Engineer: A tyrosine sits between an arginine and a glutamate on one strand of the site, beside a helix rich in charged residues. The target is a NIPSNAP family protein from Nocardia, possibly one domain of it, and the binder is a nanobody.

Target: MITCVVEYVIDARKIDAFERFASRWMELVERHGGTHHGYFLPAEGASDKALALFSFSSLAAYEEYRTHFGTDPDFVDADRIRDESGCVLRYERTFMRPLLPGGSR

Starting nanobody: QVQLQESGGGLVQAGGSLRLTCALSERTLNAYKLGWFRQPPGKEREFVASLYPLIGSTHYTDSVKGRFTISRDNAENTLYLQMNSLKTEDTAVYYCAARVIDPDSPRGPFDYWGQGTQVTVSS

Backbone model:
């Protein structure tokens, strides 16, 4: 199992748009064979940082999921929310090996 | 990396038309989501139009629907914005933009922007 960690810098004034984007994105990951562990939004401290974590059985499974980004209309609509609002200023994606309570997979 | 250059801006009377052109370097347009943004005087930059080349999907902000058309020419590696029935509120600096379609790419933002071209609509 491999976990994709996405670190966002967001425009805090546009948090509502970011939440709409994130909600749609969680559904897309699940539809395409991933497990989404959630988005983590600012609560205290930095007002402009968010985190998303989702997992696939392998990097090959992740690459299959990627094939839908430009063609699934629901993906296009979710991506439109991000771009039209400008809620995401930048992001960085890292693949990590999960170590979870009771062991990793 | 992609470089973008806008052209075609200028002064036009209300009710008139103008076509903006954005030349992209090197890559095929199909690898990118494409768009136009504008910054009106004293305001933040706002979305105008977008195009997903692979499925031909387009979207427009409400204030330009029916008046503006986004399109592309892959042979010329060029993005267009046809602006008809122009209004004084369309006065802005217009920017073309490109983003890698893969929103989970290993580095971000993959937002590439031109320098902008001024559009001024006089009454």
């Amino acid at each position: 199992m491999i976990t994709c960690v996405v670190e966002y810098v967001i425009d805090a004034r546009k948090i509502d748009a970011f939440e709409r984007f994130a909600s749609r994105w969680m559904e897309l990951v699940e539809r395409h064979g991933g497990t989404h562990h959630g988005y983590f939004l600012p609560a205290e401290g930095a007002s402009d940082k968010a985190l998303a974590l989702f997992s696939f059985s392998s990097l090959a499974a992740y690459e299959e999921y990627r094939t839908h980004f430009g063609t699934d209309p629901d993906f296009v609509d979710a991506d439109r929310i991000r771009d039209e609002s400008g809620c995401v200023l930048r992001y960085e994606r890292t693949f990590m090996r999960p170590l979870l309570p009771g062991g990793s997979r | 990396q992609v470089q973008l250059q806008e052209s075609g801006g200028g002064l036009v009377q209300a009710g008139g038309s103008l076509r903006l052109t954005c030349a992209l370097s090197e890559r095929t347009l199909n690898a990118y989501k494409l768009g136009w943004f504008r910054q009106p005087p004293g305001k933040e930059r706002e979305f105008v139009a977008s195009l997903y080349p692979l499925i031909g999907s387009t979207h427009y902000t409400d204030s330009v629907k029916g008046r503006f058309t986004i399109s592309r020419d892959n042979a010329e590696n060029t993005l267009y914005l046809q602006m008809n029935s122009l209004k004084t509120e369309d006065t802005a600096v217009y920017y073309c933009a490109a983003r890698v379609i893969d929103p989970d790419s290993p580095r971000g933002p993959f937002d590439y922007w031109g320098q902008g071209t001024q559009v001024t609509v006089s009454s």

Analyst: That tyrosine is Tyr91, numbering each chain sequentially rather than by an antibody scheme. Every structure and outcome here is predicted, with nothing measured in a lab. Initially, the binder's CDR3 reaches that strand and target Arg66 and Phe69. CDR1 and CDR2 meet the helix carrying target Asp79 and Asp83, while framework Glu44 pairs with target Arg13.

Engineer: What does the replacement P106S do? This CDR3 proline only grazes target Arg93.

Analyst: The candidate ranks better and becomes the working design. Ser106 rests against target Tyr91 and makes a backbone-to-backbone hydrogen bond with it. Proline is rigid and lacks an amide hydrogen, so serine probably lets the loop pair with the strand.

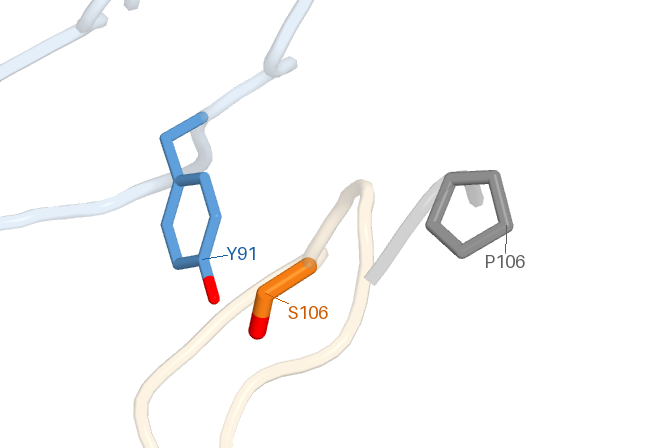
P106S by target Tyr91, with the old side chain gray, the new one orange and target residues blue. The close-ups each come from a single predicted structure, whose polar contacts are dashed; the text goes by what most predictions agree on, which may be fewer bonds.

Engineer: And D104S? In CDR3, Asp104 has a salt bridge and a backbone hydrogen bond with target Arg93.

Analyst: It ranks about the same and is not kept. Serine preserves the backbone bond without the salt bridge, suggesting that this charge pair adds little.

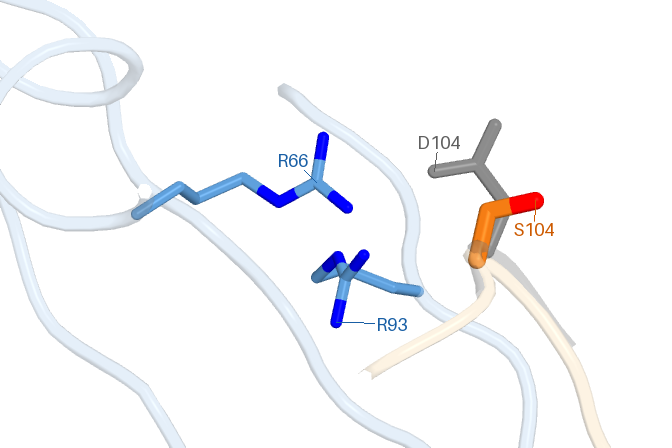
D104S with target Arg66 and Arg93.

Engineer: What about I101F/G108Y in CDR3? Ile101 lies against target Phe69 and Gly70, and Gly108 bonds backbone to backbone with target Leu89.

Analyst: This candidate comes out ahead in the prediction, and both replacements are kept. Phe101 touches Gly70, Tyr108 lies against target Arg90, and binder Arg107 gains a backbone bond to target Tyr91. An aromatic ring can cover arginine's long side chain well, though neither replacement can be credited alone.

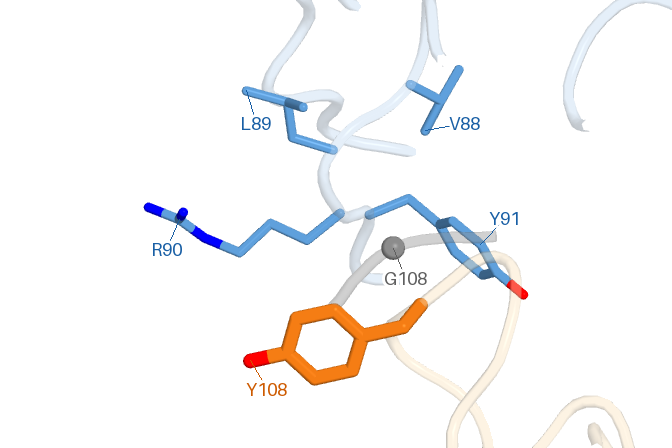
G108Y with target Val88, Leu89, Arg90 and Tyr91.

Engineer: How does I55W/Y108N/P109K fare? Ile55 in CDR2 touches target Thr71 and Val76, Tyr108 covers target Arg90, and Pro109 meets target Arg82 and Val88.

Analyst: It ranks far worse, and the model cannot place it reliably. Tryptophan might crowd its patch, asparagine offers less surface, and lysine might repel Arg82, but these remain guesses.

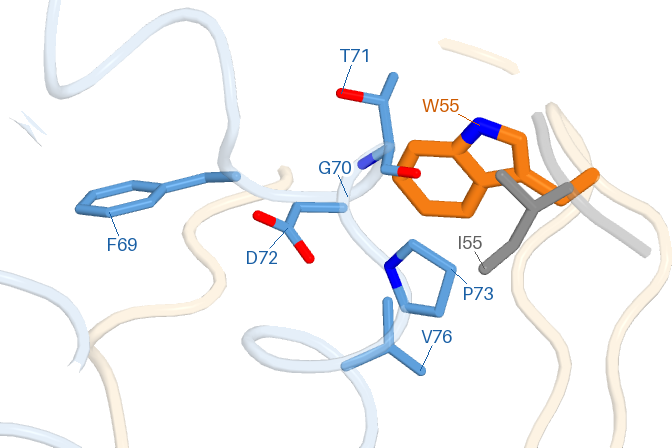
I55W overlaid on the earlier pose, near target Phe69, Thr71 and Val76.

Engineer: Take S106H/R107G/F110Y in CDR3. Ser106 now only brushes target Tyr91. Arg107 bonds to that tyrosine's backbone and forms a salt bridge with target Glu92, while Phe110 rests on target Asp83.

Analyst: The set is expected to hurt. His106 touches Glu92, Gly107 keeps the backbone bond, and Tyr110 hydrogen-bonds to Asp83. Losing arginine's charge pair and packing may outweigh those additions.

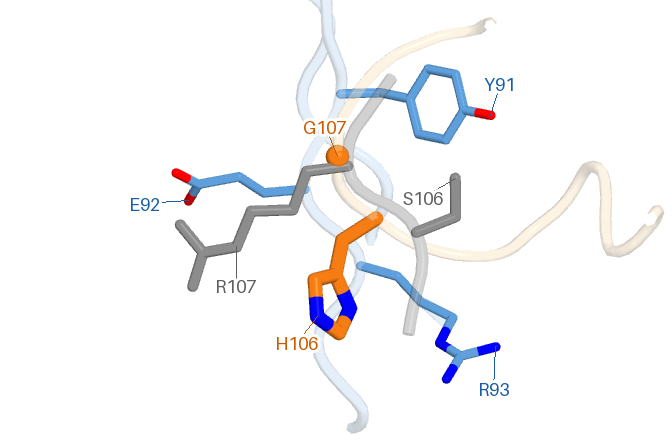
S106H/R107G with target Tyr91, Glu92 and Arg93.

Engineer: And L54S/V100K? Leu54 in CDR2 leans on target Thr71, and Val100 in CDR3 has no lasting target contact.

Analyst: That candidate is far less likely to bind, by the model. Ser54 trades the packing for a hydrogen bond to the backbone of target Gly70, and Lys100 finds no steady partner. Binder Tyr52 and Pro109 also lose packing, which hints at a wider disturbance.

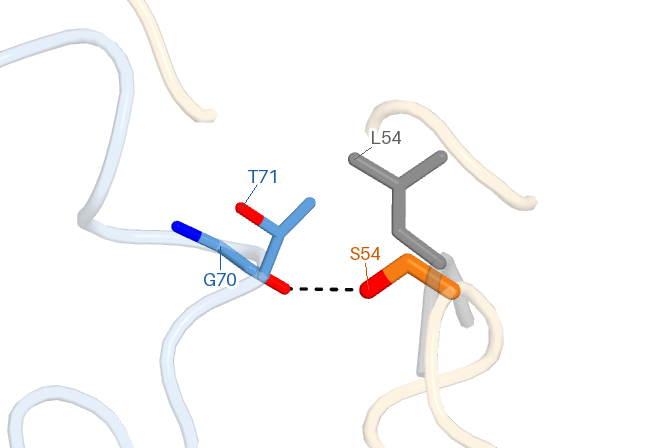
L54S with target Gly70 and Thr71.

Engineer: What happens with I55H/P103E/P109V? Ile55 sits on target Thr71 and Val76, Pro103 has a backbone hydrogen bond with target Arg93, and Pro109 touches target Arg82 and Val88.

Analyst: It comes out far behind in the prediction, with no trustworthy placement. Removing both prolines could loosen CDR3, and histidine may suit a nonpolar patch poorly, but the effects cannot be separated.

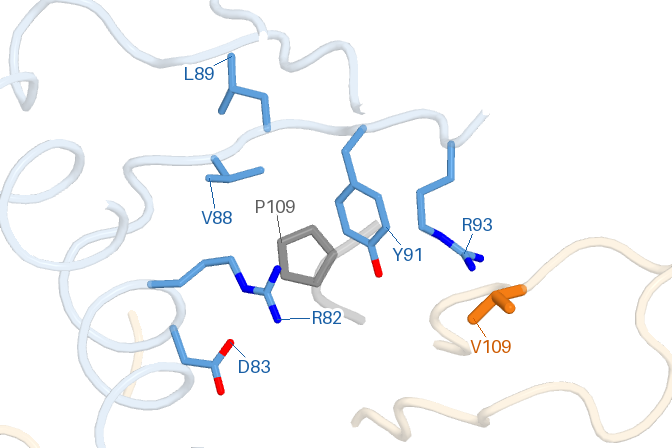
P109V overlaid on the earlier pose, near target Arg82, Asp83 and Val88.

Engineer: What about L54S alone, replacing the leucine against target Thr71?

Analyst: It ranks worse. Serine again bonds to target Gly70, apparently a poor exchange for leucine's packing, and binder His59 loses its packing against target Glu84. The drop is smaller than with L54S/V100K, so Lys100 probably adds its own penalty.

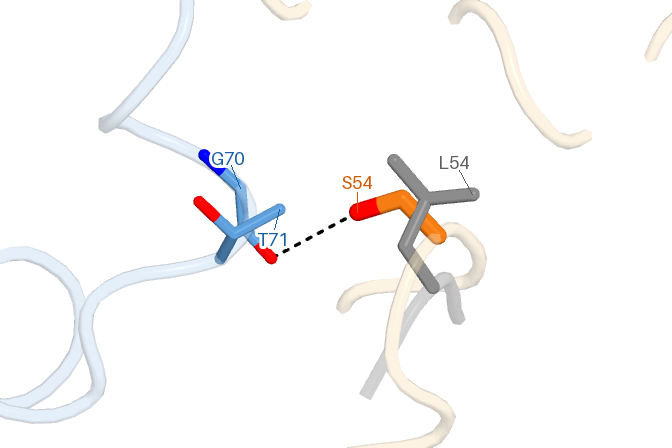
L54S as a single replacement, beside target Gly70 and Thr71.

Engineer: And R107S alone? Arg107 has the backbone bond to target Tyr91, plus packing and a salt bridge with target Glu92.

Analyst: By the model it is far less likely to bind, and no dependable pose emerges. The long, positive side chain may help hold CDR3 against the strand. The glycine candidate also lacks it, though why that one suffers less is unclear.

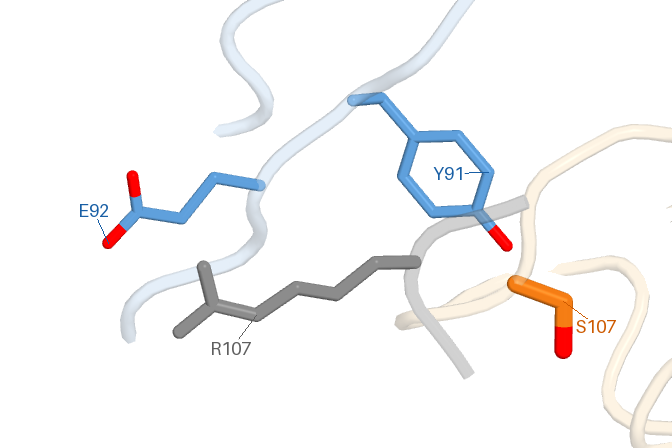
R107S with target Tyr91 and Glu92.

Engineer: How about S57V/Y108M? Ser57 in CDR2 just skims target Val76, and Tyr108 lies on target Arg90.

Analyst: The pair comes out behind in the prediction. Val57 settles against Val76 and Met108 still reaches Arg90, but binder His59 loses its hydrogen bond to target Arg80. A flexible methionine may cover arginine less well than a ring, although valine could share the blame.

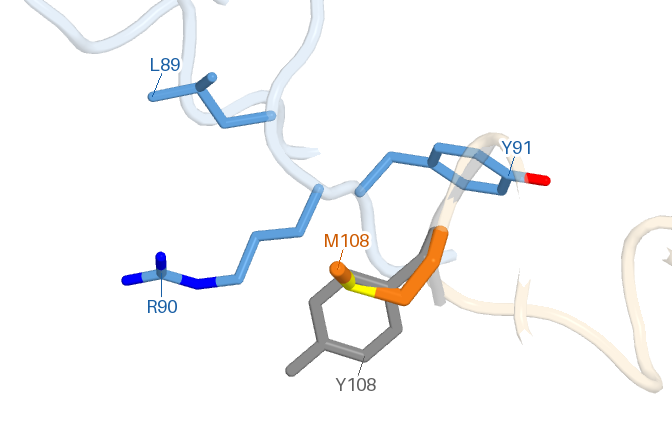
Y108M with target Leu89, Arg90 and Tyr91.

Engineer: What of L54G/R107A? Leu54 contacts target Thr71, and Arg107 engages target Tyr91 and Glu92.

Analyst: It is expected to hurt greatly. The binder shifts, Gly54 has no steady partner, and Ala107 only brushes target Asp79, Arg82 and Asp83. Binder Ile55 also leaves Thr71. Trimming both side chains probably removes supports on separate parts of the site.

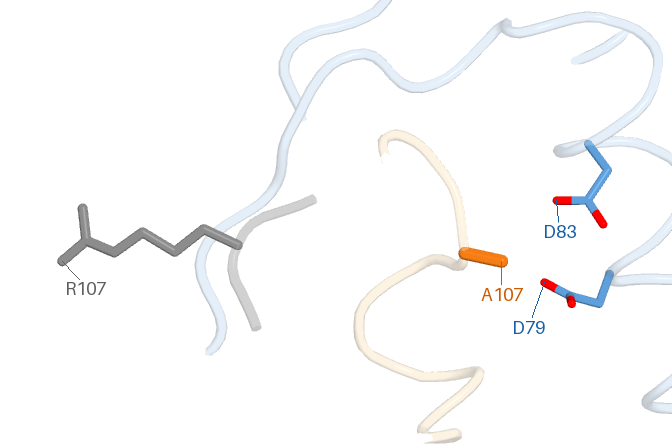
R107A with target Asp79 and Asp83.

Engineer: And T58A/R99K/D102S? Thr58 in CDR2 has no stable contact. In CDR3, Arg99 pairs with target Asp79 and hydrogen-bonds to target Tyr91, but sits near the like-charged target Arg82. Asp102 forms a salt bridge with target Arg66.

Analyst: This candidate ranks far better and becomes the working design. Ala58 stays out of contact, Lys99 keeps the Tyr91 bond without approaching Arg82, and Ser102 has a backbone hydrogen bond with Arg66. In CDR1, Tyr32 gains packing on target Phe69 and Gly70, and Lys33 on Asp79. Less repulsion and a closer CDR1 fit may outweigh the lost salt bridges, though no replacement is isolated.

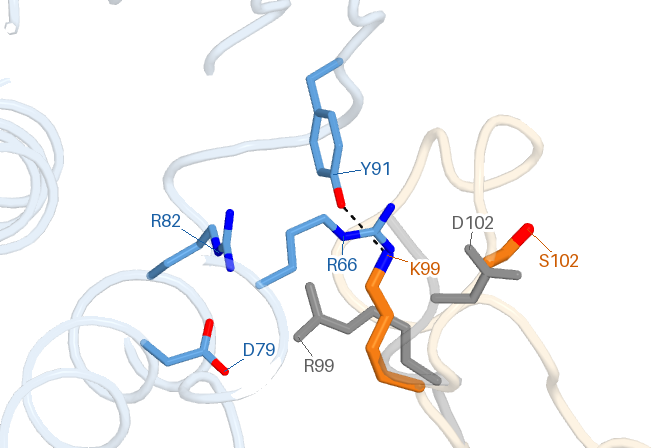
R99K/D102S with target Arg66, Asp79, Arg82 and Tyr91.

Engineer: Does Y32M matter, with Tyr32 resting on target Phe69 and Gly70?

Analyst: It comes out level in the prediction, so tyrosine stays. Methionine retains only the Phe69 contact, suggesting that nonpolar bulk is enough here.

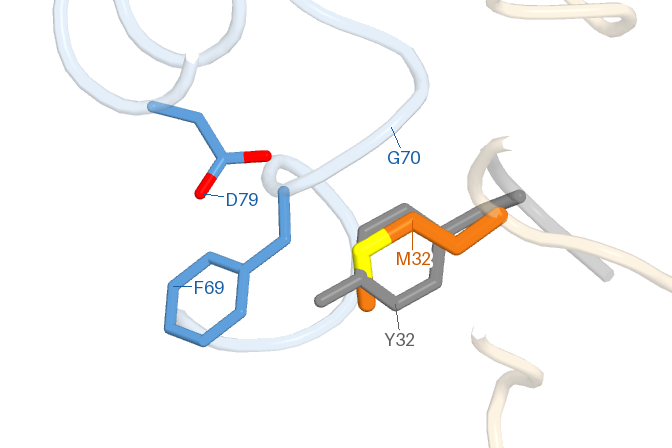
Y32M with target Phe69, Gly70 and Asp79.

Engineer: And Y108L? Tyr108 covers target Arg90 and now has a backbone hydrogen bond with target Tyr91.

Analyst: The replacement is expected to hurt. Leucine still touches Arg90, but the Tyr91 bond disappears and binder Pro109 loses its packing on target Arg82. As the methionine candidate hints, tyrosine seems to seat this stretch better than an aliphatic side chain.

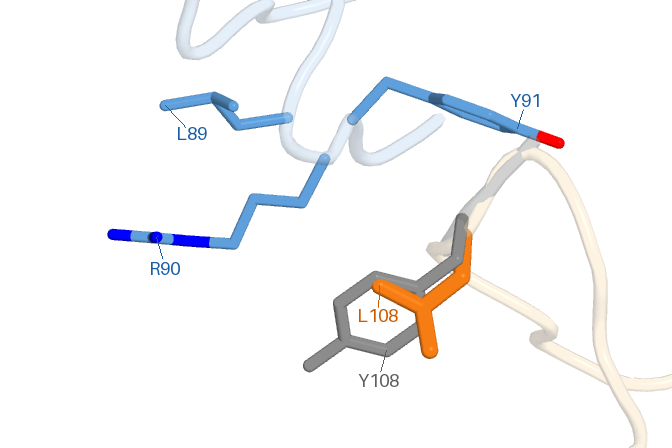
Y108L with target Leu89, Arg90 and Tyr91.

Engineer: What about Y52N/F110N? Tyr52 in CDR2 touches target Val76 and hydrogen-bonds to target Asp79, while Phe110 sits on target Asp83.

Analyst: It ranks far worse, and the binder moves. Asn52 bonds to the backbone of target Gly70, Asn110 only grazes target Arg90, and binder Tyr32 loses its packing. Small polar residues probably cannot replace the rings' coverage of the helix, though either change could dominate.

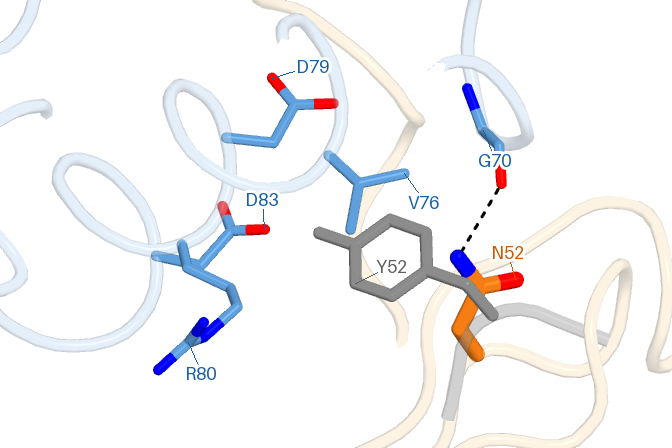
Y52N with target Gly70, Val76 and Asp79.

Engineer: Consider Y32W/K33N/P109I. Tyr32 touches target Phe69 and Gly70, Lys33 forms salt bridges with target Asp79 and Asp83, and Pro109 meets target Arg82 and Val88.

Analyst: The candidate is far less likely to bind, by the model. Trp32 keeps the same partners, Asn33 only hydrogen-bonds to Asp83, and Ile109 touches target Val88, Arg90 and Tyr91. Binder Lys99 takes over the aspartates, nearing Arg82, and both it and binder Ser106 lose their Tyr91 bonds. Removing Lys33's charge may drive that rearrangement, as might losing the proline.

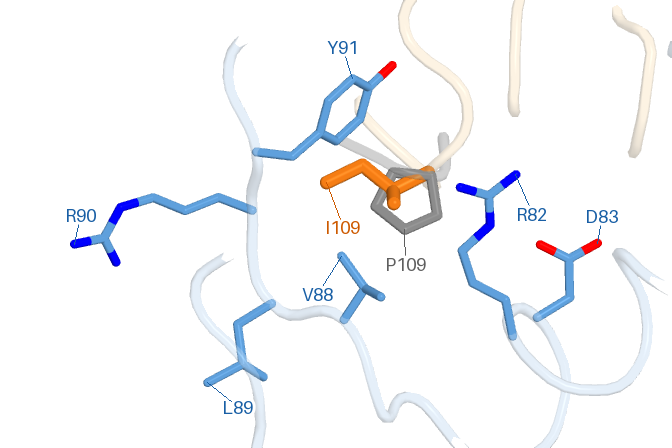
P109I with target Arg82, Val88, Arg90 and Tyr91.

Engineer: And A31G/K99R/S102D? Ala31 in CDR1 has no lasting contact, Lys99 bonds to target Tyr91, and Ser102 has its backbone bond with target Arg66.

Analyst: It comes out far behind in the prediction. Gly31 has no steady partner and Asp102 regains the Arg66 salt bridge, but Arg99 again sits near target Arg82 and binder Tyr32 loses its packing. This suggests that Lys99 and Ser102 underlie the earlier gain, although A31G clouds the comparison.

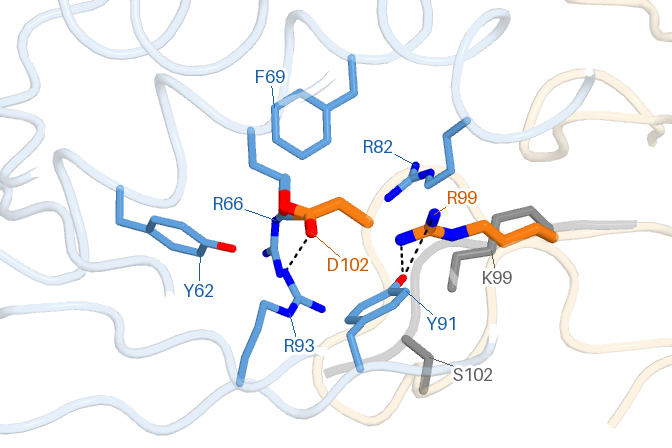
K99R/S102D with target Arg66, Phe69, Arg82 and Tyr91.

Engineer: Which design is best overall?

Analyst: The one carrying T58A/R99K/I101F/D102S/P106S/G108Y. It ranks far better than the start, with a confidently predicted interface.

Final nanobody: QVQLQESGGGLVQAGGSLRLTCALSERTLNAYKLGWFRQPPGKEREFVASLYPLIGSAHYTDSVKGRFTISRDNAENTLYLQMNSLKTEDTAVYYCAAKVFSPDSSRYPFDYWGQGTQVTVSS

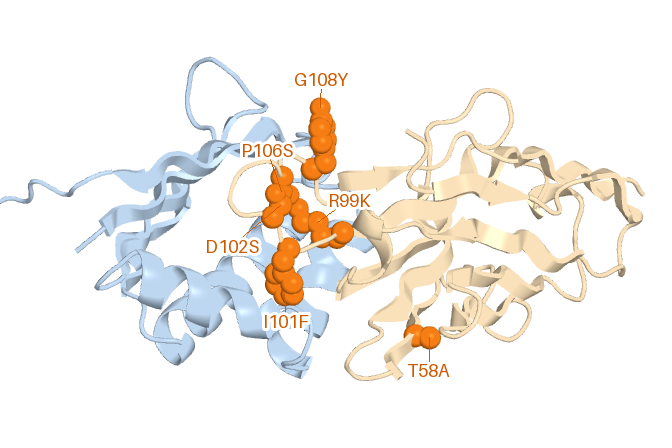
The final complex, with the target pale blue, the binder pale orange and the changed side chains as orange spheres.

Engineer: So what does this target want from a binder?

Analyst: The predictions favor a CDR3 that hydrogen-bonds to target Tyr91, here through binder Lys99, Ser106, Arg107 and Tyr108. They prefer tyrosine over target Arg90, and arginine at binder position 107, although its Glu92 salt bridge is absent from the final model. Target Thr71, Val76 and Phe69 suit nonpolar bulk, supplied by binder Leu54, Ile55 and Tyr32.

On the evidence of combined replacements, they also favor keeping binder Lys33 against target Asp79 and Asp83, the rings of binder Tyr52 and Phe110 on that helix, and binder Pro109 beside target Val88. They disfavor trading large packing residues for small polar ones, and probably arginine at binder position 99, near target Arg82. Salt bridges from CDR3 to target Arg66 and Arg93 appear dispensable, so backbone hydrogen bonds and close packing should not be sacrificed for them.